Client: Which surface of the target does this binder cover?

Consultant: A mostly helical face of a Retrotrans_gag domain-containing protein from Araneoidea, where aromatic side chains mix with polar and charged ones. The 79-residue minibinder meets it mainly through helices 2 and 3. All structures and outcomes here are computed predictions, with nothing measured experimentally.

Client: The target sequence is: MPTEQEAKPAVVTPSLQQWRSPSTFRGAPGEDPLKWLKEYDRVANFNKWDDMMCLANVYFFLDGTARQWYVNNEDALDSWEAFKNGLSGLFGDRKNIPEGQKNN

The starting binder is: SMVEVLKYIITVLEEHVKGNKHNRQRIAALRRMHDRAKREGDAEAMEFVRQMLHEFVERQDDPVSAELLEILKAAEAAQ

A model of the two together, with the target as the first chain:
Amino acid sequence: MPTEQEAKPAVVTPSLQQWRSPSTFRGAPGEDPLKWLKEYDRVANFNKWDDMMCLANVYFFLDGTARQWYVNNEDALDSWEAFKNGLSGLFGDRKNIPEGQKNN
Amino acid sequence: SMVEVLKYIITVLEEHVKGNKHNRQRIAALRRMHDRAKREGDAEAMEFVRQMLHEFVERQDDPVSAELLEILKAAEAAQ
Repeated sequence: MPTEQEAKPAVVTPSLQQWRSPSTFRGAPGEDPLKWLKEYDRVANFNKWDDMMCLANVYFFLDGTARQWYVNNEDALDSWEAFKNGLSGLFGDRKNIPEGQKNN
Repeated sequence: SMVEVLKYIITVLEEHVKGNKHNRQRIAALRRMHDRAKREGDAEAMEFVRQMLHEFVERQDDPVSAELLEILKAAEAAQ
């Protein structure tokens, strides 16, 4: 006699919308590219993006210095792995502002 | 109707960006996302496609993209 009012009371988790759209990465001092990439990967996995989709879509979530860098280098960043390595390599030790007091 | 408007815009953009490898990849990704969202009936995913497509045409700054942006804005106002 089952019924499946699988009505799914499953609305207990945080809104699924926060897993559909990554935050924007600007390459500003203090932003951690590895932390941002982890967020992007979680969003991409939720949306079932393959590597090509990750690379194509990342354009929309970059701003500021990071967007300028990506646009200027996109021919060389031709795989998702190359993008991730380039982003973390440049913005992870760019300036290397350990306490974030450079320029400020 | 928004689903059909987005499909139309993507189709026009596929021809419009053929000479730019990176834009071809971006539009191809949007088409895959659109088709999946339509197939699965996933309205939130379709809304995500709408937002990304809106940003894409805004950034292009050419007459074709400007016309597509007007079409998209009209559809957004109607929903």

What does the mutation R26→K do in binder helix 2?

Consultant: Predicted affinity decreases sharply. Lysine keeps arginine's salt bridge with target E74 and its contact with Y59, and adds A56. Elsewhere, a hydrogen bond to target N47 and a salt bridge to target R20 disappear. The local contacts don't explain so large a drop.

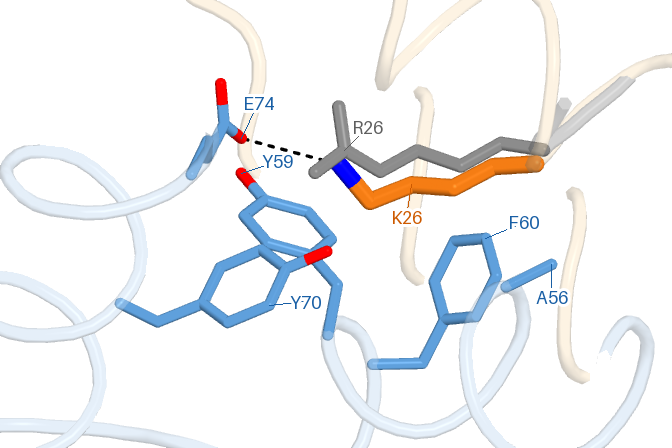
R26→K near target Y59 and E74, with the old side chain gray, the new one orange and target residues blue. In every panel, a dashed line is a polar contact in that particular model; a bond that most other predictions lack is treated as absent in the text.

Client: And H22→N/R59→F?

Consultant: This candidate is far less likely to bind, by the model. In the incumbent, the best design so far, H22 hydrogen-bonds to target D75 and R59 to the backbone of target Y59. Phenylalanine's side chain cannot donate that bond, but the candidate has no reliable placement, and neither mutation can be singled out.

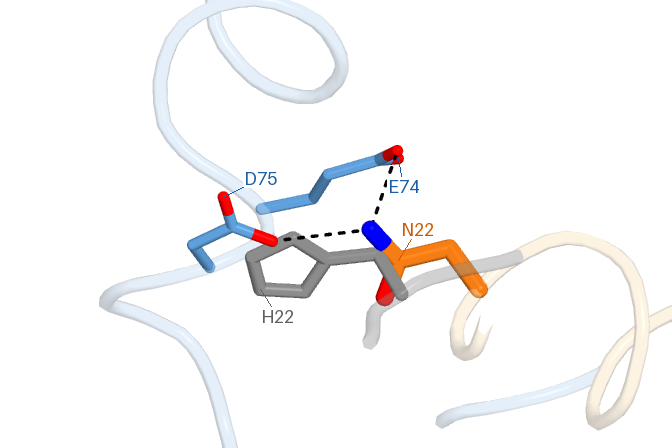
H22→N beside target E74 and D75.

Client: What about R59→Q alone, in helix 3?

Consultant: It is computed to be unfavorable. Glutamine removes a like-charge pairing with target R67 and still hydrogen-bonds to target Y59. However, it gives up arginine's backbone bond and its packing against R67, which may outweigh that relief.

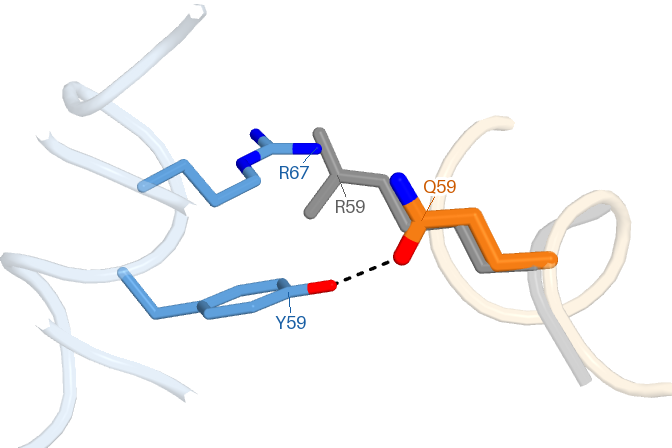
R59→Q with target Y59 and R67, the old binder laid onto the new pose.

Client: How does E44→K/F56→Y fare?

Consultant: Expect a weaker binder. E44 in helix 3 pairs with target R20, whereas lysine only grazes target Q17, and binder D42 loses its bridge to R20 too. Tyrosine rests against target F60 as phenylalanine does. The charge reversal seems the likelier cause, though it isn't isolated.

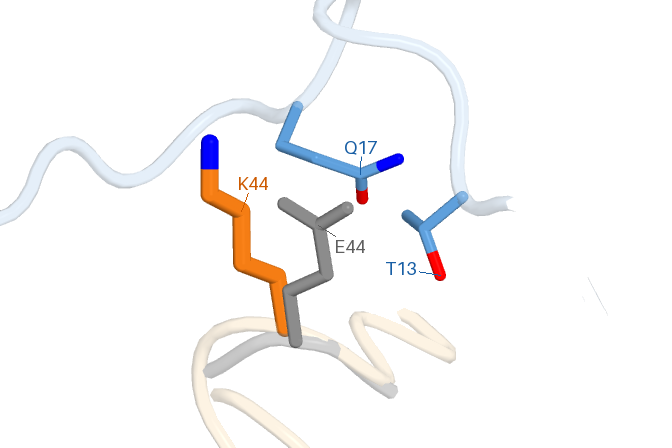
E44→K near target T13 and Q17, the old binder laid onto the new pose.

Client: And F56→H by itself?

Consultant: Predicted affinity falls steeply. Phenylalanine lies against target F60, while histidine finds no steady partner, and links to target D75, R20 and S21 also go. A smaller, more polar ring probably covers F60 poorly.

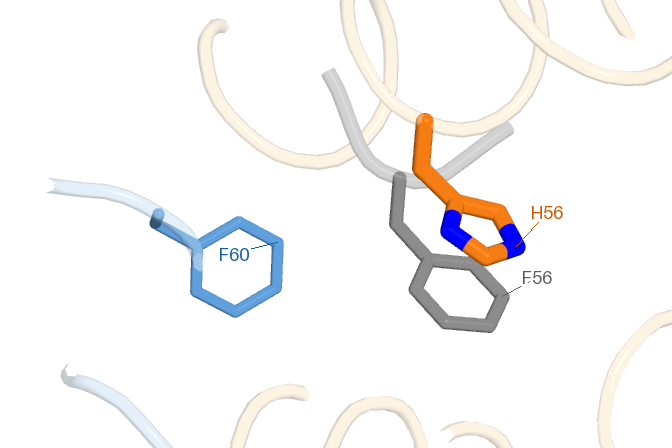
F56→H beside target F60.

Client: What happens with A45→G?

Consultant: Predicted affinity is essentially unchanged, and the starting design remains the incumbent. Either residue at this helix 3 position only brushes target R20, so the methyl group appears to add little. Binder E44 loses its bridge to R20 without evident cost.

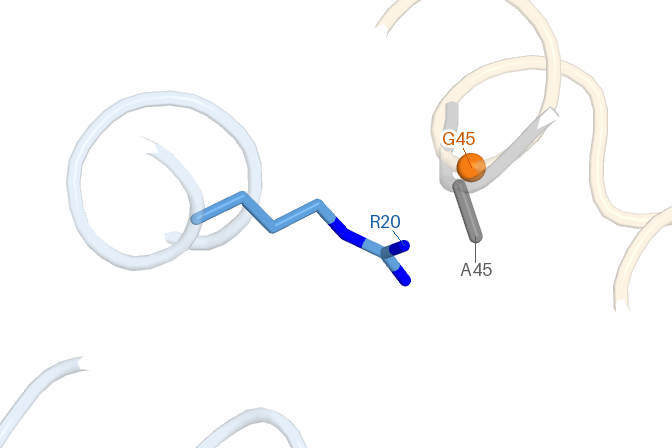
A45→G near target R20.

Client: What of L30→Y/R32→F in helix 2?

Consultant: The model makes binding much less likely. Binder L30 skims target F60, while R32 bridges to target D50 and leans on M53. Two aromatics add bulk and remove that charge pair, but without a dependable pose the cause stays uncertain.

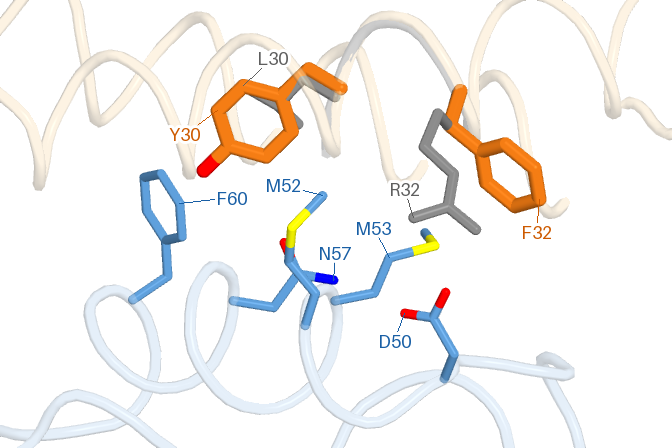
L30→Y/R32→F near target D50, M53 and F60, laid onto the earlier design's pose.

Client: And A29→S, in the same helix?

Consultant: Predicted affinity increases greatly, and this candidate becomes the incumbent. Serine preserves alanine's contact with target M53 and adds a hydrogen bond to target N57. The hydroxyl probably helps by giving that amide a partner while taking little extra room.

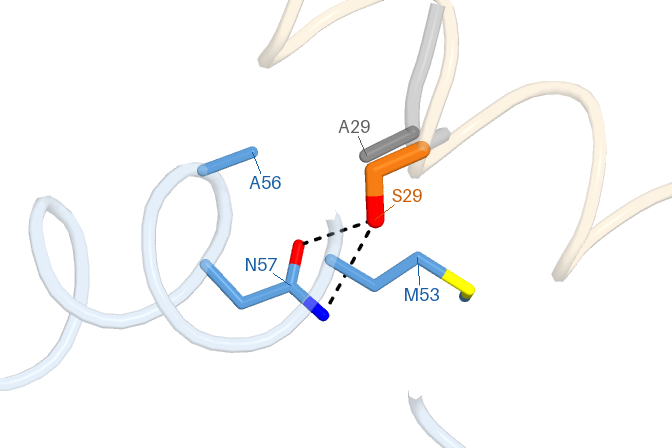
A29→S with target M53, A56 and N57.

Client: With S29 carried forward, what does H22→K/D42→R do?

Consultant: It is computed to be strongly unfavorable. The incumbent's H22 hydrogen-bonds to target D75, and its loop residue D42 pairs with target R20. Arginine there could repel R20, though the candidate's position is unresolved and the lysine may contribute.

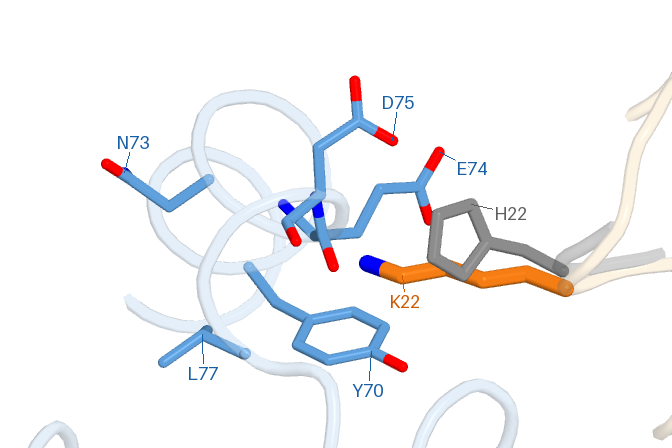
H22→K near target Y70, E74 and D75, laid onto the earlier design's pose.

Client: How about R36→E/F48→L?

Consultant: This is expected to be a stronger binder, so both mutations join the incumbent. Binder R36 hydrogen-bonds to the backbone of target N47 but sits near positively charged target K48; glutamate makes no lasting contact. In helix 3, leucine touches target R20, S21, W49 and F61 more lightly than phenylalanine. Less repulsion or an easier fit could explain the gain, and the two can't be separated.

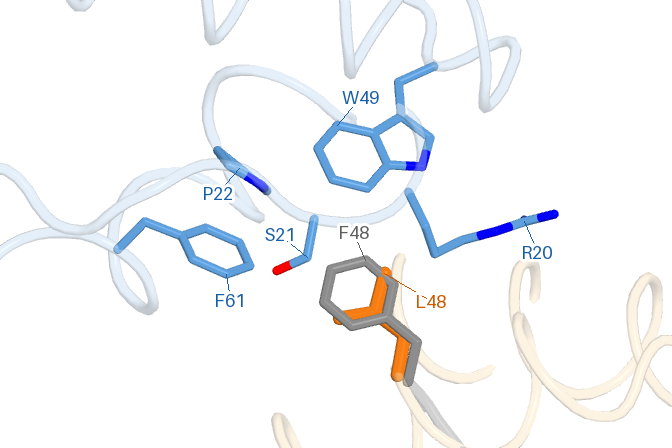
F48→L among target R20, S21, W49 and F61.

Client: What does R26→D/F56→V give?

Consultant: A much weaker binder is expected, with no trustworthy pose. Binder R26 lies across target A56, Y59 and F60 and bridges to E74, which aspartate would tend to repel. Valine also offers target F60 less surface than binder F56 does. Either loss could matter.

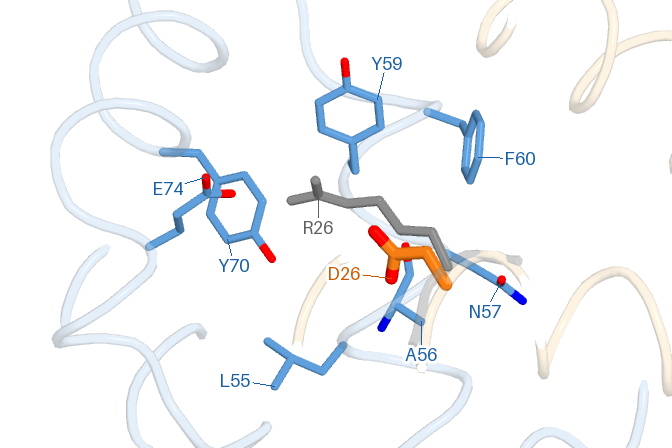
R26→D near target Y59, F60 and E74, laid onto the earlier design's pose.

Client: And R32→E/M52→L?

Consultant: Predicted affinity decreases. Glutamate still touches target M53 but forfeits arginine's bridge to target D50. In helix 3, leucine keeps methionine's contacts with target F60 and F61 but misses N57. Both the reversed charge and the shorter reach are plausible causes.

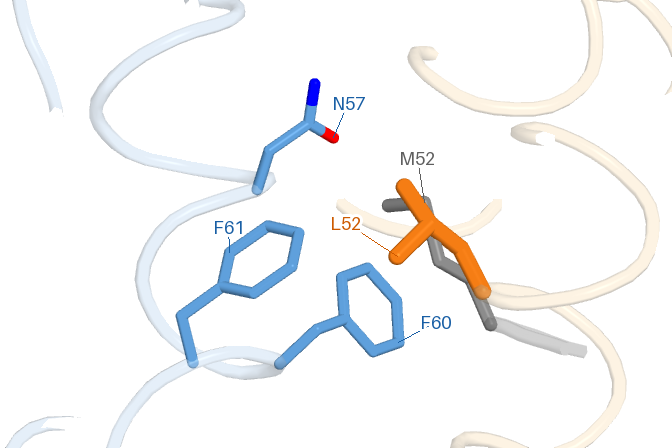
M52→L with target N57, F60 and F61.

Client: What about S29→L?

Consultant: By the model, it is less likely to bind. Leucine contacts target M53, A56 and N57 but cannot make serine's hydrogen bond, and binder R32 loses its hold on target D50 and M53. As with alanine, nonpolar contact seems a poor substitute for the hydroxyl.

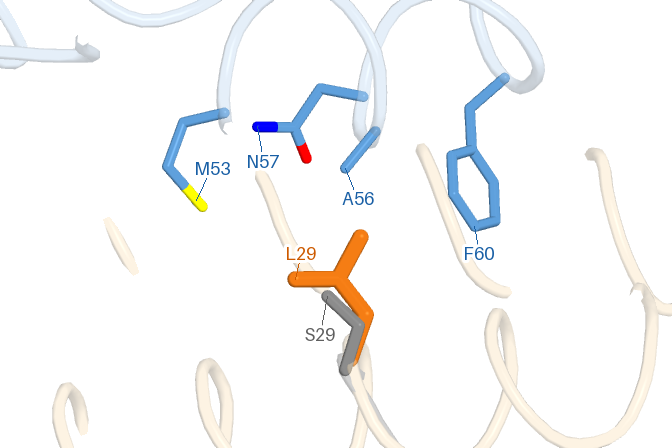
S29→L near target M53, A56 and N57, the old binder laid onto the new pose.

Client: And S29→W/L30→K?

Consultant: The pair is computed to be very unfavorable. In the incumbent, S29 bonds to target N57 and L30 now nestles against target F60. Tryptophan may crowd the first site and lysine may bring charge to a greasy one, but no settled pose confirms either.

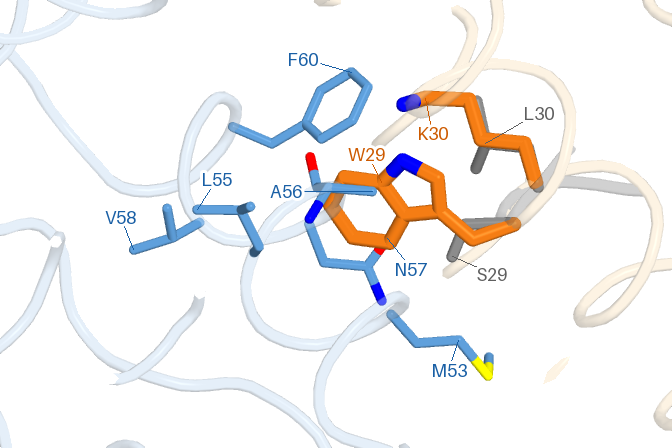
S29→W/L30→K near target M53, N57 and F60, laid onto the earlier design's pose.

Client: How does R32→M/M52→R compare?

Consultant: Predicted affinity drops substantially, and the candidate can't be placed with confidence. Methionine cannot reproduce binder R32's bridge to target D50, and arginine puts a charge where binder M52 meets target N57, F60 and F61. Both changes may hurt.

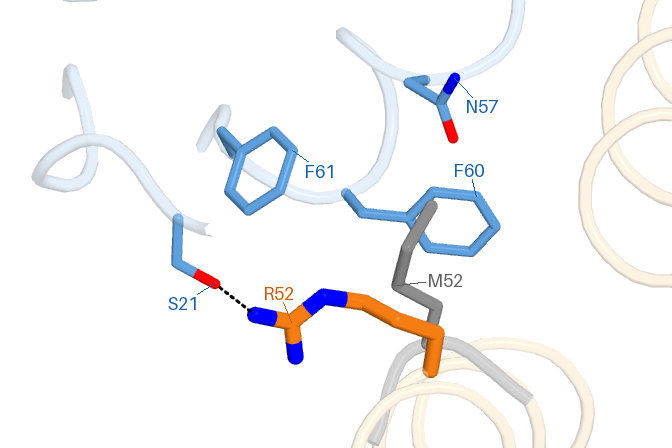
M52→R with target S21, N57, F60 and F61.

Client: What does E55→V do in helix 3?

Consultant: Binding becomes more likely, by the model, and the mutation is kept. Glutamate forms a salt bridge with target R67, whereas valine settles against target F60. Extending the nonpolar cover of that ring appears to be worth more than the charge pair.

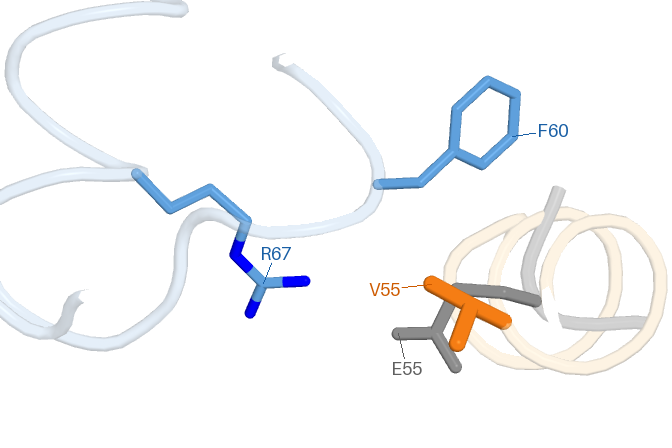
E55→V with target F60 and R67.

Client: Which candidate is best overall?

Consultant: The one carrying A29→S/R36→E/F48→L/E55→V. It is expected to be a far stronger binder than the start, and its interface is confidently predicted.

Its sequence is: SMVEVLKYIITVLEEHVKGNKHNRQRIASLRRMHDEAKREGDAEAMELVRQMLHVFVERQDDPVSAELLEILKAAEAAQ

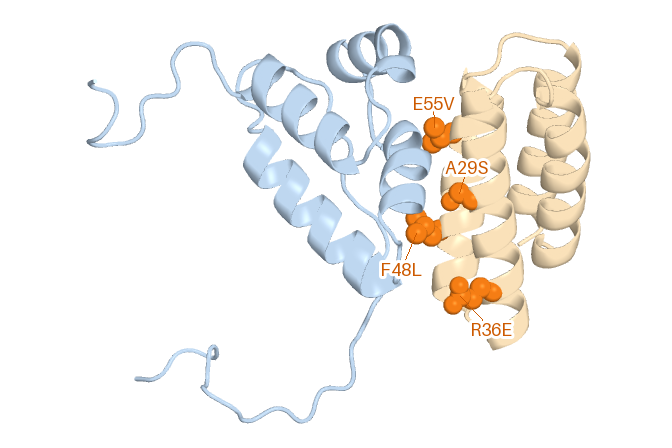
The final complex, with the target pale blue, the binder pale orange and side chains that differ from the start as orange spheres.

Client: So what does this target want from a binder?

Consultant: The predictions favor a nonpolar center. Binder L30, M52, V55 and F56 gather around target F60, binder M33 covers target W49 and M53, and binder L48 meets target W49 and F61. Beside them, position 29 does best with serine, small and able to hydrogen-bond to target N57.

Around that center, they favor matched polar partners: binder R26 with target E74, binder H22 with target D75, binder D42 with target R20, and binder R59 with the target backbone at Y59 and L62.

In the binder, they argue against lysine at 26, alanine or leucine at 29, histidine at 56 and glutamine at 59. More tentatively, because the evidence comes from paired mutations, they suggest avoiding positive charge at 36, 42 and 44, near target K48 and R20, negative charge at 26 and 32, near target E74 and D50, and charged side chains at 30 and 52, which face the target's aromatic rings.